# A helical minibinder on serine O-acetyltransferase

A methionine projects from a strand of serine O-acetyltransferase from Lactobacillaceae, offering a flexible, nonpolar side chain to an approaching helix. A 75-residue minibinder was modelled against this site. Nothing was measured in a laboratory: every structure and outcome here was computed.

Target sequence: MDNLKTLIKKDCAAYSGMNWQDVKFNHILVRYIKTPGFKVTCHMRYLNKISHHKGLLYFLERIHYRNLQVKYGIQIGYKLTVGGGFSINHYGGIVIGQSAHIGQNFNIRHNTTIGHVNGKNPTIGNNVTLGADVDIIGGITIGDDAMVGAGAVVVKDVAPHEIVAGNPAKVIGHTKGHPQI

Starting binder: ESRFIRVMAYIVLKDSLESQLAYIEENLKELDKFTKDEQMHLRQFAKEAKGLNLNDIKDLALIFAGRFHRYKQAQ

Modelled complex:
């Protein structure tokens, strides 16, 4: 499991496509000031870490995190299981239940809902990219390297490398991993 | 499976603006490998992508994937 600093570096790097190992403090500071999604994931991860010792700092950070969530319309439970490289383009209308299980390099946009139905939680693999206005609800699995077009409503499992779009979402193509020029 | 959709997916996977722009130009030089409908959408994508940054181009590619899908379903 990555430590807090590594998670923050990976999140920061995801916004610019740089190698996370090259991320310096100035990159983190600039991203934190300019990008609401990164600020929210920083505080989500920090609150998660300090939640093991529920002292005064924890309760103050919980209040601050709630205020950030209200301010930016990014409602993500701080106990969410999500790997490093989590990036959020834009903000507003985002709701992610903390019972979801999400891999590395998850990329999302505004107006996106990820939540459970009847205790059945979503499972999302590595390197998954969502367009804006996407709904992922219930005990479905989205495989590694899948892509979801903007406006899609995902009601069935998505296999690894599938590209889905529409309401209800249907397979429209496949990825082959990272392309070479 | 559509070549245009694959191109949109690969644009999303690029790690830099420079690689995105190079890939767009490469495919514009190979338009004969696309159907007429795909050529129309690729030209429009390239036009709308001008001046956008890395992440905005990814946003656009995901929009165009959905847009092309709806277009083909209306045929």
């Amino acid at each position: 499991m990555d430590n807090l600093k590594t998670l923050i570096k990976k999140d920061c790097a995801a916004y610019s496509g740089m190698n996370w190992q090259d991320v310096k403090f100035n990159h983190i500071l600039v991203r934190y000031i300019k990008t609401p999604g990164f600020k929210v994931t920083c505080h989500m991860r920090y609150l998660n870490k300090i939640s093991h010792h529920k002292g005064l700092l924890y309760f103050l950070e919980r209040i601050h995190y709630r205020n950030l969530q209200v301010k930016y319309g990014i409602q993500i439970g701080y106990k969410l299981t999500v790997g490093g490289g989590f990036s959020i383009n834009h903000y507003g209308g985002i709701v992610i239940g903390q019972s979801a299980h999400i891999g590395q390099n998850f990329n999302i946009r505004h107006n996106t809902t990820i939540g459970h139905v009847n205790g059945k939680n979503p499972t999302i693999g590595n390197n998954v990219t969502l367009g804006a206005d996407v709904d992922i609800i219930g005990g479905i699995t989205i495989g590694d390297d899948a892509m979801v077009g903007a406006g899609a409503v995902v009601v069935k499992d998505v296999a690894p490398h599938e590209i889905v779009a529409g309401n209800p979402a249907k397979v429209i193509g496949h990825t082959k991993g990272h392309p070479q020029i | 499976e559509s070549r245009f959709i694959r191109v949109m997916a690969y644009i999303v996977l690029k790690d830099s603006l420079e690689s995105q722009l190079a890939y767009i130009e490469e495919n514009l030089k190979e338009l004969d490998k696309f159907t007429k409908d795909e050529q129309m959408h690729l030209r429009q994508f390239a036009k709308e992508a001008k001046g956008l940054n890395l992440n905005d181009i990814k946003d656009l590619a995901l929009i165009f994937a959905g847009r092309f899908h709806r277009y083909k379903q209306a045929q």

From binder helix 1, A9, V12 and L13 gathered around that methionine, target M147, while I5 met target I163 and I172. From helix 4, D59 and L62 reached target R109. Each candidate was made from and compared with the reference, the best design up to that point.

## A65K

For binding the target, A65K was predicted to be detrimental. Binder A65, in helix 4, had only grazed target I172, and the lysine variant could not be placed reliably. A charged amine was probably ill suited to these nonpolar surroundings.

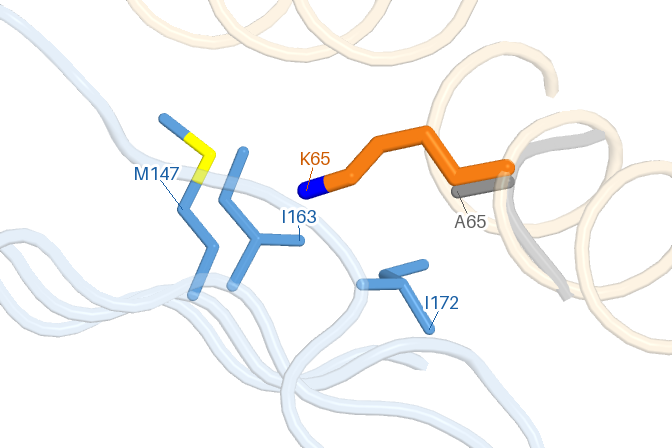
A65K is overlaid on the earlier design's pose near target M147, I163 and I172, with the old side chain gray, the new one orange and target residues blue. The close-ups each come from a single predicted structure, whose polar contacts are dashed; only those that persist from model to model count as bonds in the text.

## H69W

When the binder carried H69W, its predicted affinity fell. The helix 4 histidine had rested against target A165 and I172. No dependable complex emerged with tryptophan, whose double ring may have been too large for that space.

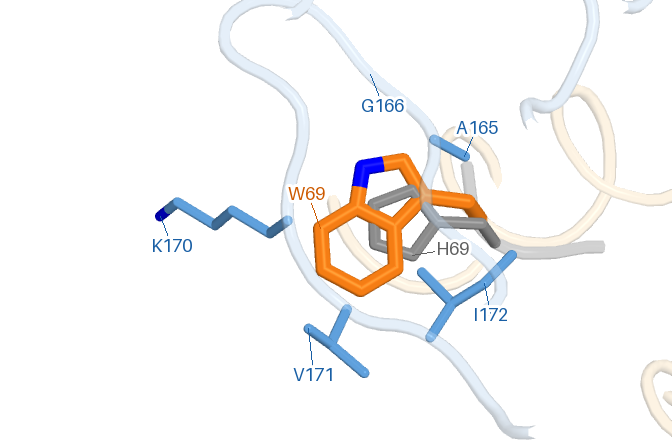
H69W is shown with target A165, K170 and I172.

## L13V

The L13V candidate was compared with the reference, and its modelled binding was judged worse. Binder L13 had leaned on target M147. The variant's position was uncertain, but a shorter side chain would plausibly struggle to reach the methionine.

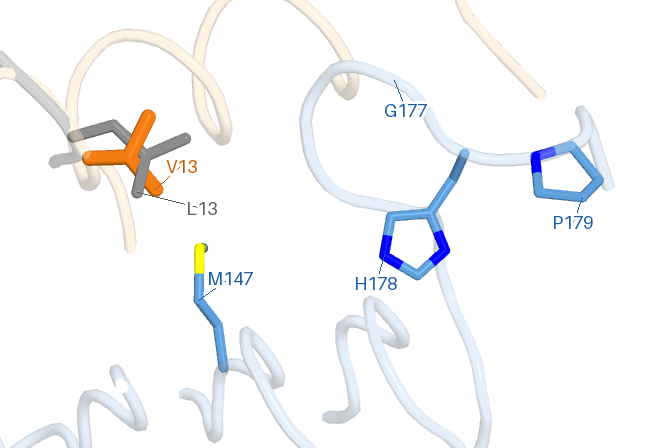
L13V appears beside target M147, G177 and H178.

## N55E and K58Q

Once the binder took on N55E and K58Q, its engagement was predicted to be impaired. In helix 4, N55 had lain against target N89, and K58 had brushed target R109. The model found no convincing arrangement, and neither substitution could be blamed separately.

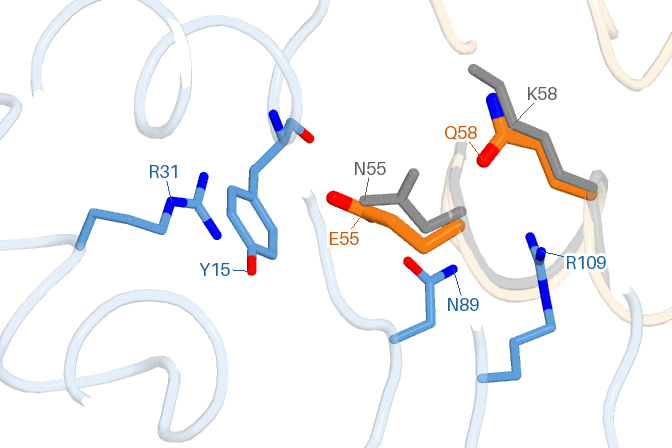
N55E and K58Q are drawn with target Y15, R31, N89 and R109.

## D56E and D59S

After D56E and D59S, the binder was expected to hold the target more loosely than the reference did. Binder D56 had scarcely met target H90, whereas D59 had formed a hydrogen bond to it and a salt bridge with target R109. Serine cannot supply that charge, a plausible cause, although the paired changes and an uncertain structure left this unproven.

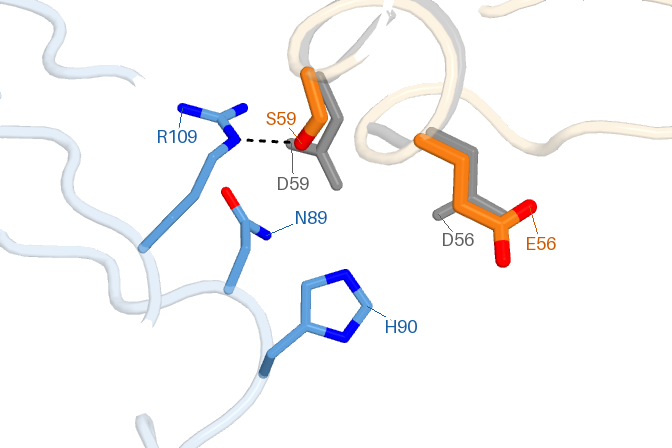
D56E and D59S are shown near target N89, H90 and R109.

## R6Q

With R6Q, the candidate ranked above the reference in predicted binding. Binder R6, in helix 1, had lacked a steady partner. Glutamine hydrogen-bonded to the backbone of target H174, and binder Y10 gained contact with target H178. An amide can both donate and accept hydrogen bonds, which may have suited the exposed backbone. This candidate became the reference.

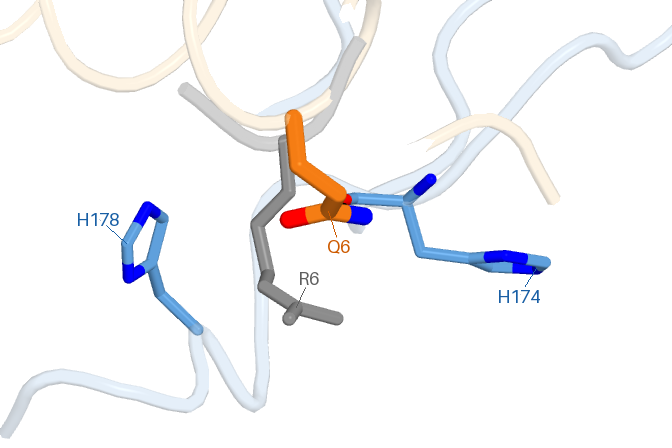
R6Q appears with target H174 and H178.

## V12A

In terms of computed binding, V12A was highly detrimental. Binder V12 had contacted target T129 and M147, and the alanine variant found no well-defined placement. Removing two methyl groups probably left a gap beside the methionine.

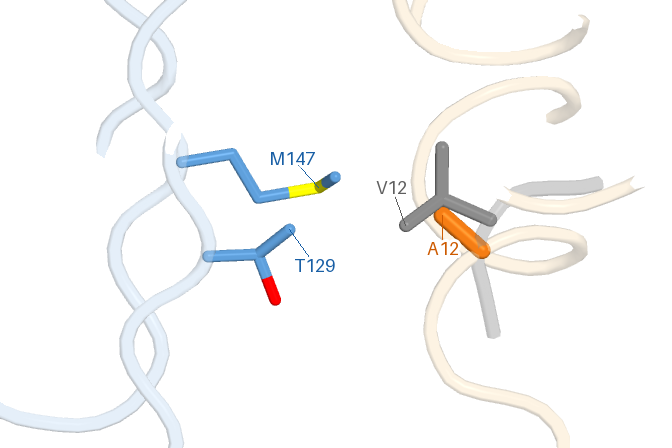
V12A is drawn against target T129 and M147.

## E1S and L62I

With E1S and L62I in place, predicted affinity fell sharply. Binder E1, in the terminal loop, had touched target G173 and hydrogen-bonded to H174. Binder L62 had fitted against target R109 and G131, its backbone bonded to that of target A150. Lost terminal bonds or isoleucine's branching could have mattered, but no trustworthy structure distinguished them.

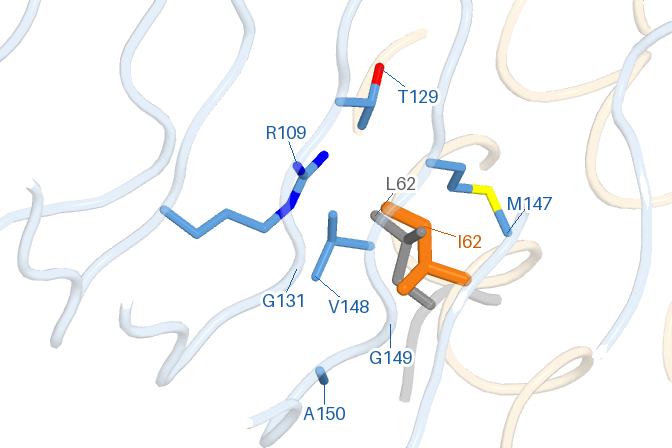
L62I is shown among target R109, T129, G131, M147 and A150.

## D59Q

Set against the reference, D59Q was judged worse in modelled binding. Binder D59 had hydrogen-bonded to target N89 and H90 while pairing with R109. The variant's placement was unresolved. Since glutamine remains polar but is longer and neutral, the site seemed to prefer a short carboxylate.

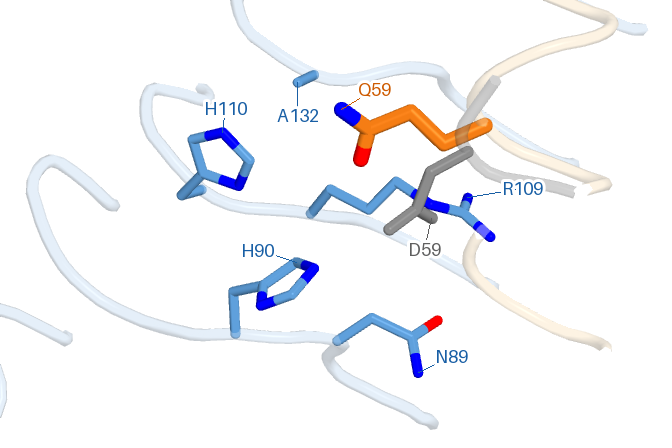
D59Q appears near target N89, H90 and R109.

## Y10D and I63E

When the binder took on Y10D and I63E, its predicted engagement was greatly enhanced. In helix 1, Y10 had rested on target H178, whereas D10 only skimmed target K176. Binder position 63, in helix 4, made marginal contact with target A150 before and after. These contacts did not explain the gain, although binder L62 newly met target T129. Both substitutions entered the reference, with neither credited alone.

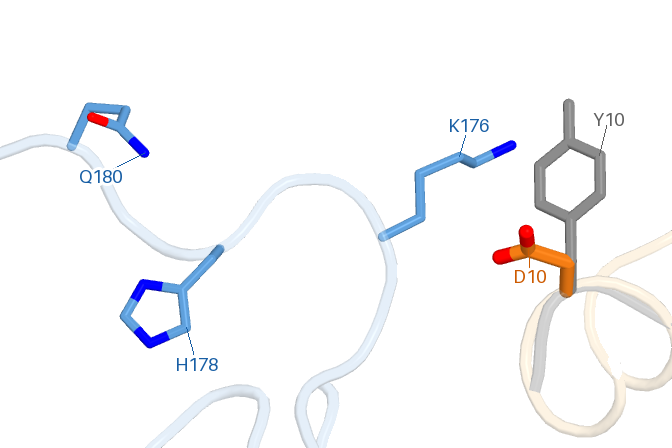
Y10D is drawn with target K176, H178 and Q180.

## L62V

After L62V, the modelled binder held on far more loosely than the reference. Leucine had nestled among target R109, T129, G131 and M147, with its backbone bond to A150. Valine yielded no reliable complex. Shorter and branched close to the backbone, it probably could not reproduce that fit.

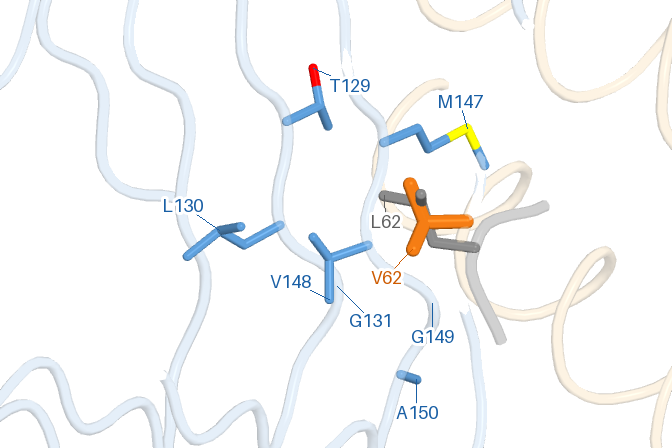
L62V is shown with target T129, G131, M147 and A150.

## A9M

With A9M, the candidate ranked far below the reference in predicted binding. Binder A9 had sat directly against target M147, and the variant could not be positioned with confidence. The helix apparently approached too closely there to accommodate a long side chain comfortably.

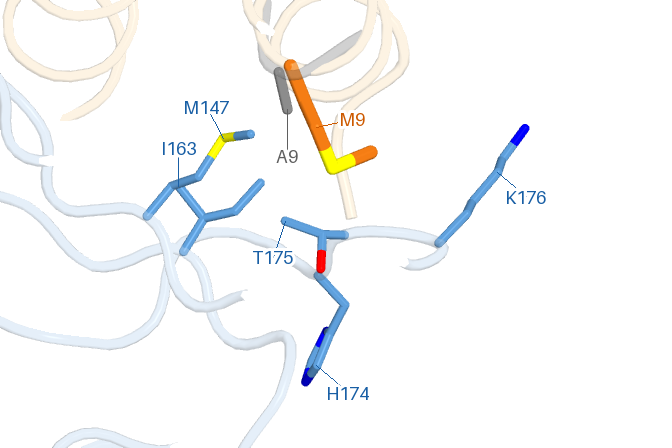
A9M appears beside target M147, I163 and T175.

## L13D

As far as predicted binding went, L13D was detrimental. Leucine's packing against target M147 gave way to glancing contacts with M147 and G177, although binder A9 gained contact with target I163. Like valine, aspartate probably covered the methionine too poorly, and it also brought charge to a nonpolar surface.

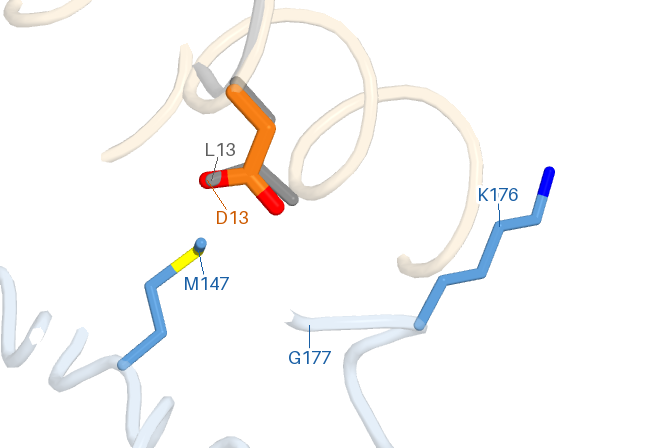
L13D is drawn with target M147, K176 and G177.

## A65I

When the binder carried A65I, its expected affinity rose. Alanine had only just reached target G149, A165 and I172, whereas isoleucine settled against G149 and I163. Considered alongside A65K, this suggested spare room that rewarded nonpolar bulk but not a long, charged side chain. A65I was carried into the reference.

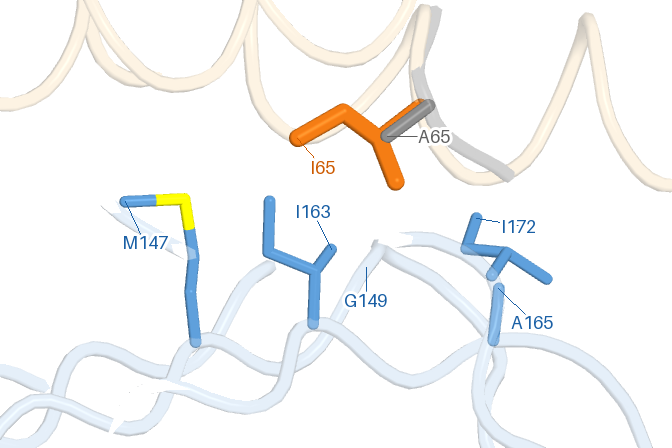
A65I is shown among target G149, I163, A165 and I172.

## S2Y and A9F

The candidate with S2Y and A9F was judged far worse than the reference in computed binding. Binder position 2, in a loop, grazed target I172 either way. F9 kept alanine's contact with target M147 and added I163 and T175. Elsewhere, binder E1 lost its packing against target G173, L13 its packing against target M147, and D59 its hydrogen bond to target N89. The ring may have wedged the partners apart, consistent with A9M, although S2Y could have contributed.

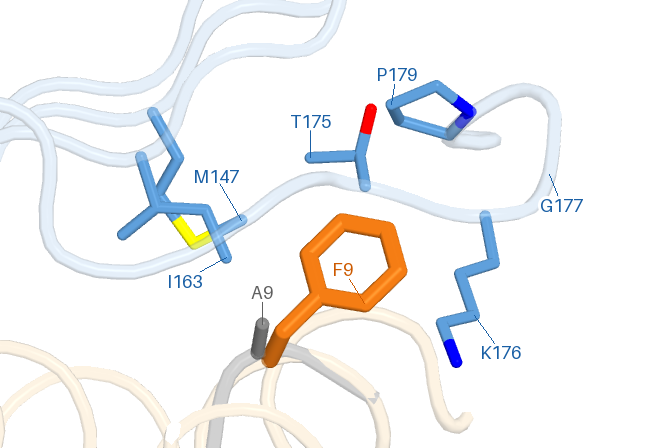
A9F appears with target M147, I163 and T175.

## L62Y

Once the binder took on L62Y, its engagement was predicted to be severely impaired. Tyrosine retained leucine's contacts, added target L130 and V148, and hydrogen-bonded to target T129, while binder D59 lost its bond to target N89. The contacts did not fully explain so large a decline, though the bulky ring may have disturbed the neighbouring polar interactions.

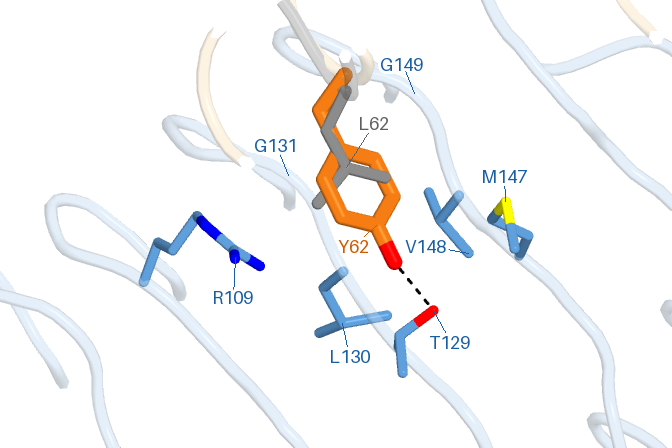
L62Y is drawn among target R109, T129, L130, M147 and V148.

## The binder and its site

The best design overall combined R6Q, Y10D, I63E and A65I. It ranked far above the start in predicted binding, and its interface was modelled with confidence.

Final binder: ESRFIQVMADIVLKDSLESQLAYIEENLKELDKFTKDEQMHLRQFAKEAKGLNLNDIKDLALEFIGRFHRYKQAQ

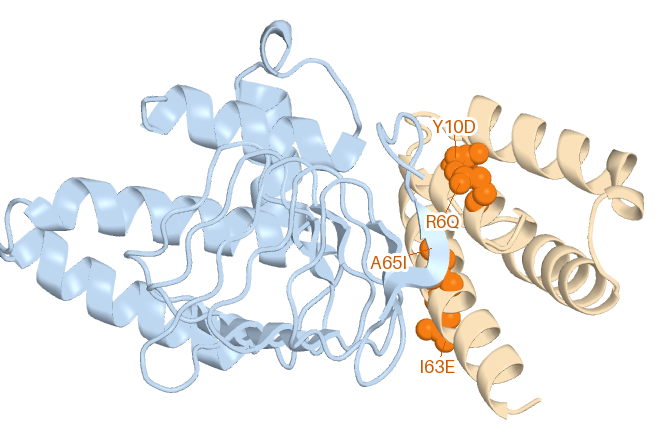
The whole final complex shows the target in pale blue, the binder in pale orange and the side chains that differ from the start as orange spheres.

The predictions favored a closely fitted nonpolar centre. On binder helix 1, that meant a small alanine at 9, valine at 12 and leucine at 13 around target M147. On helix 4, it meant leucine at 62, isoleucine at 65 against target G149 and I163, and histidine rather than tryptophan at 69.

Among polar binder residues, they favored aspartate at 59 for target N89, H90 and R109, and glutamine at 6, although its bond to target H174 was not among the final contacts. The acidic residues at 10 and 63 were supported only as a pair.

They disfavored bulk at 9, shorter side chains at 12 and 13, lysine at 65, loss of the carboxylate at 59, and valine or tyrosine at 62. Added contacts were no advantage in candidates that also gave up established ones around target M147 or N89.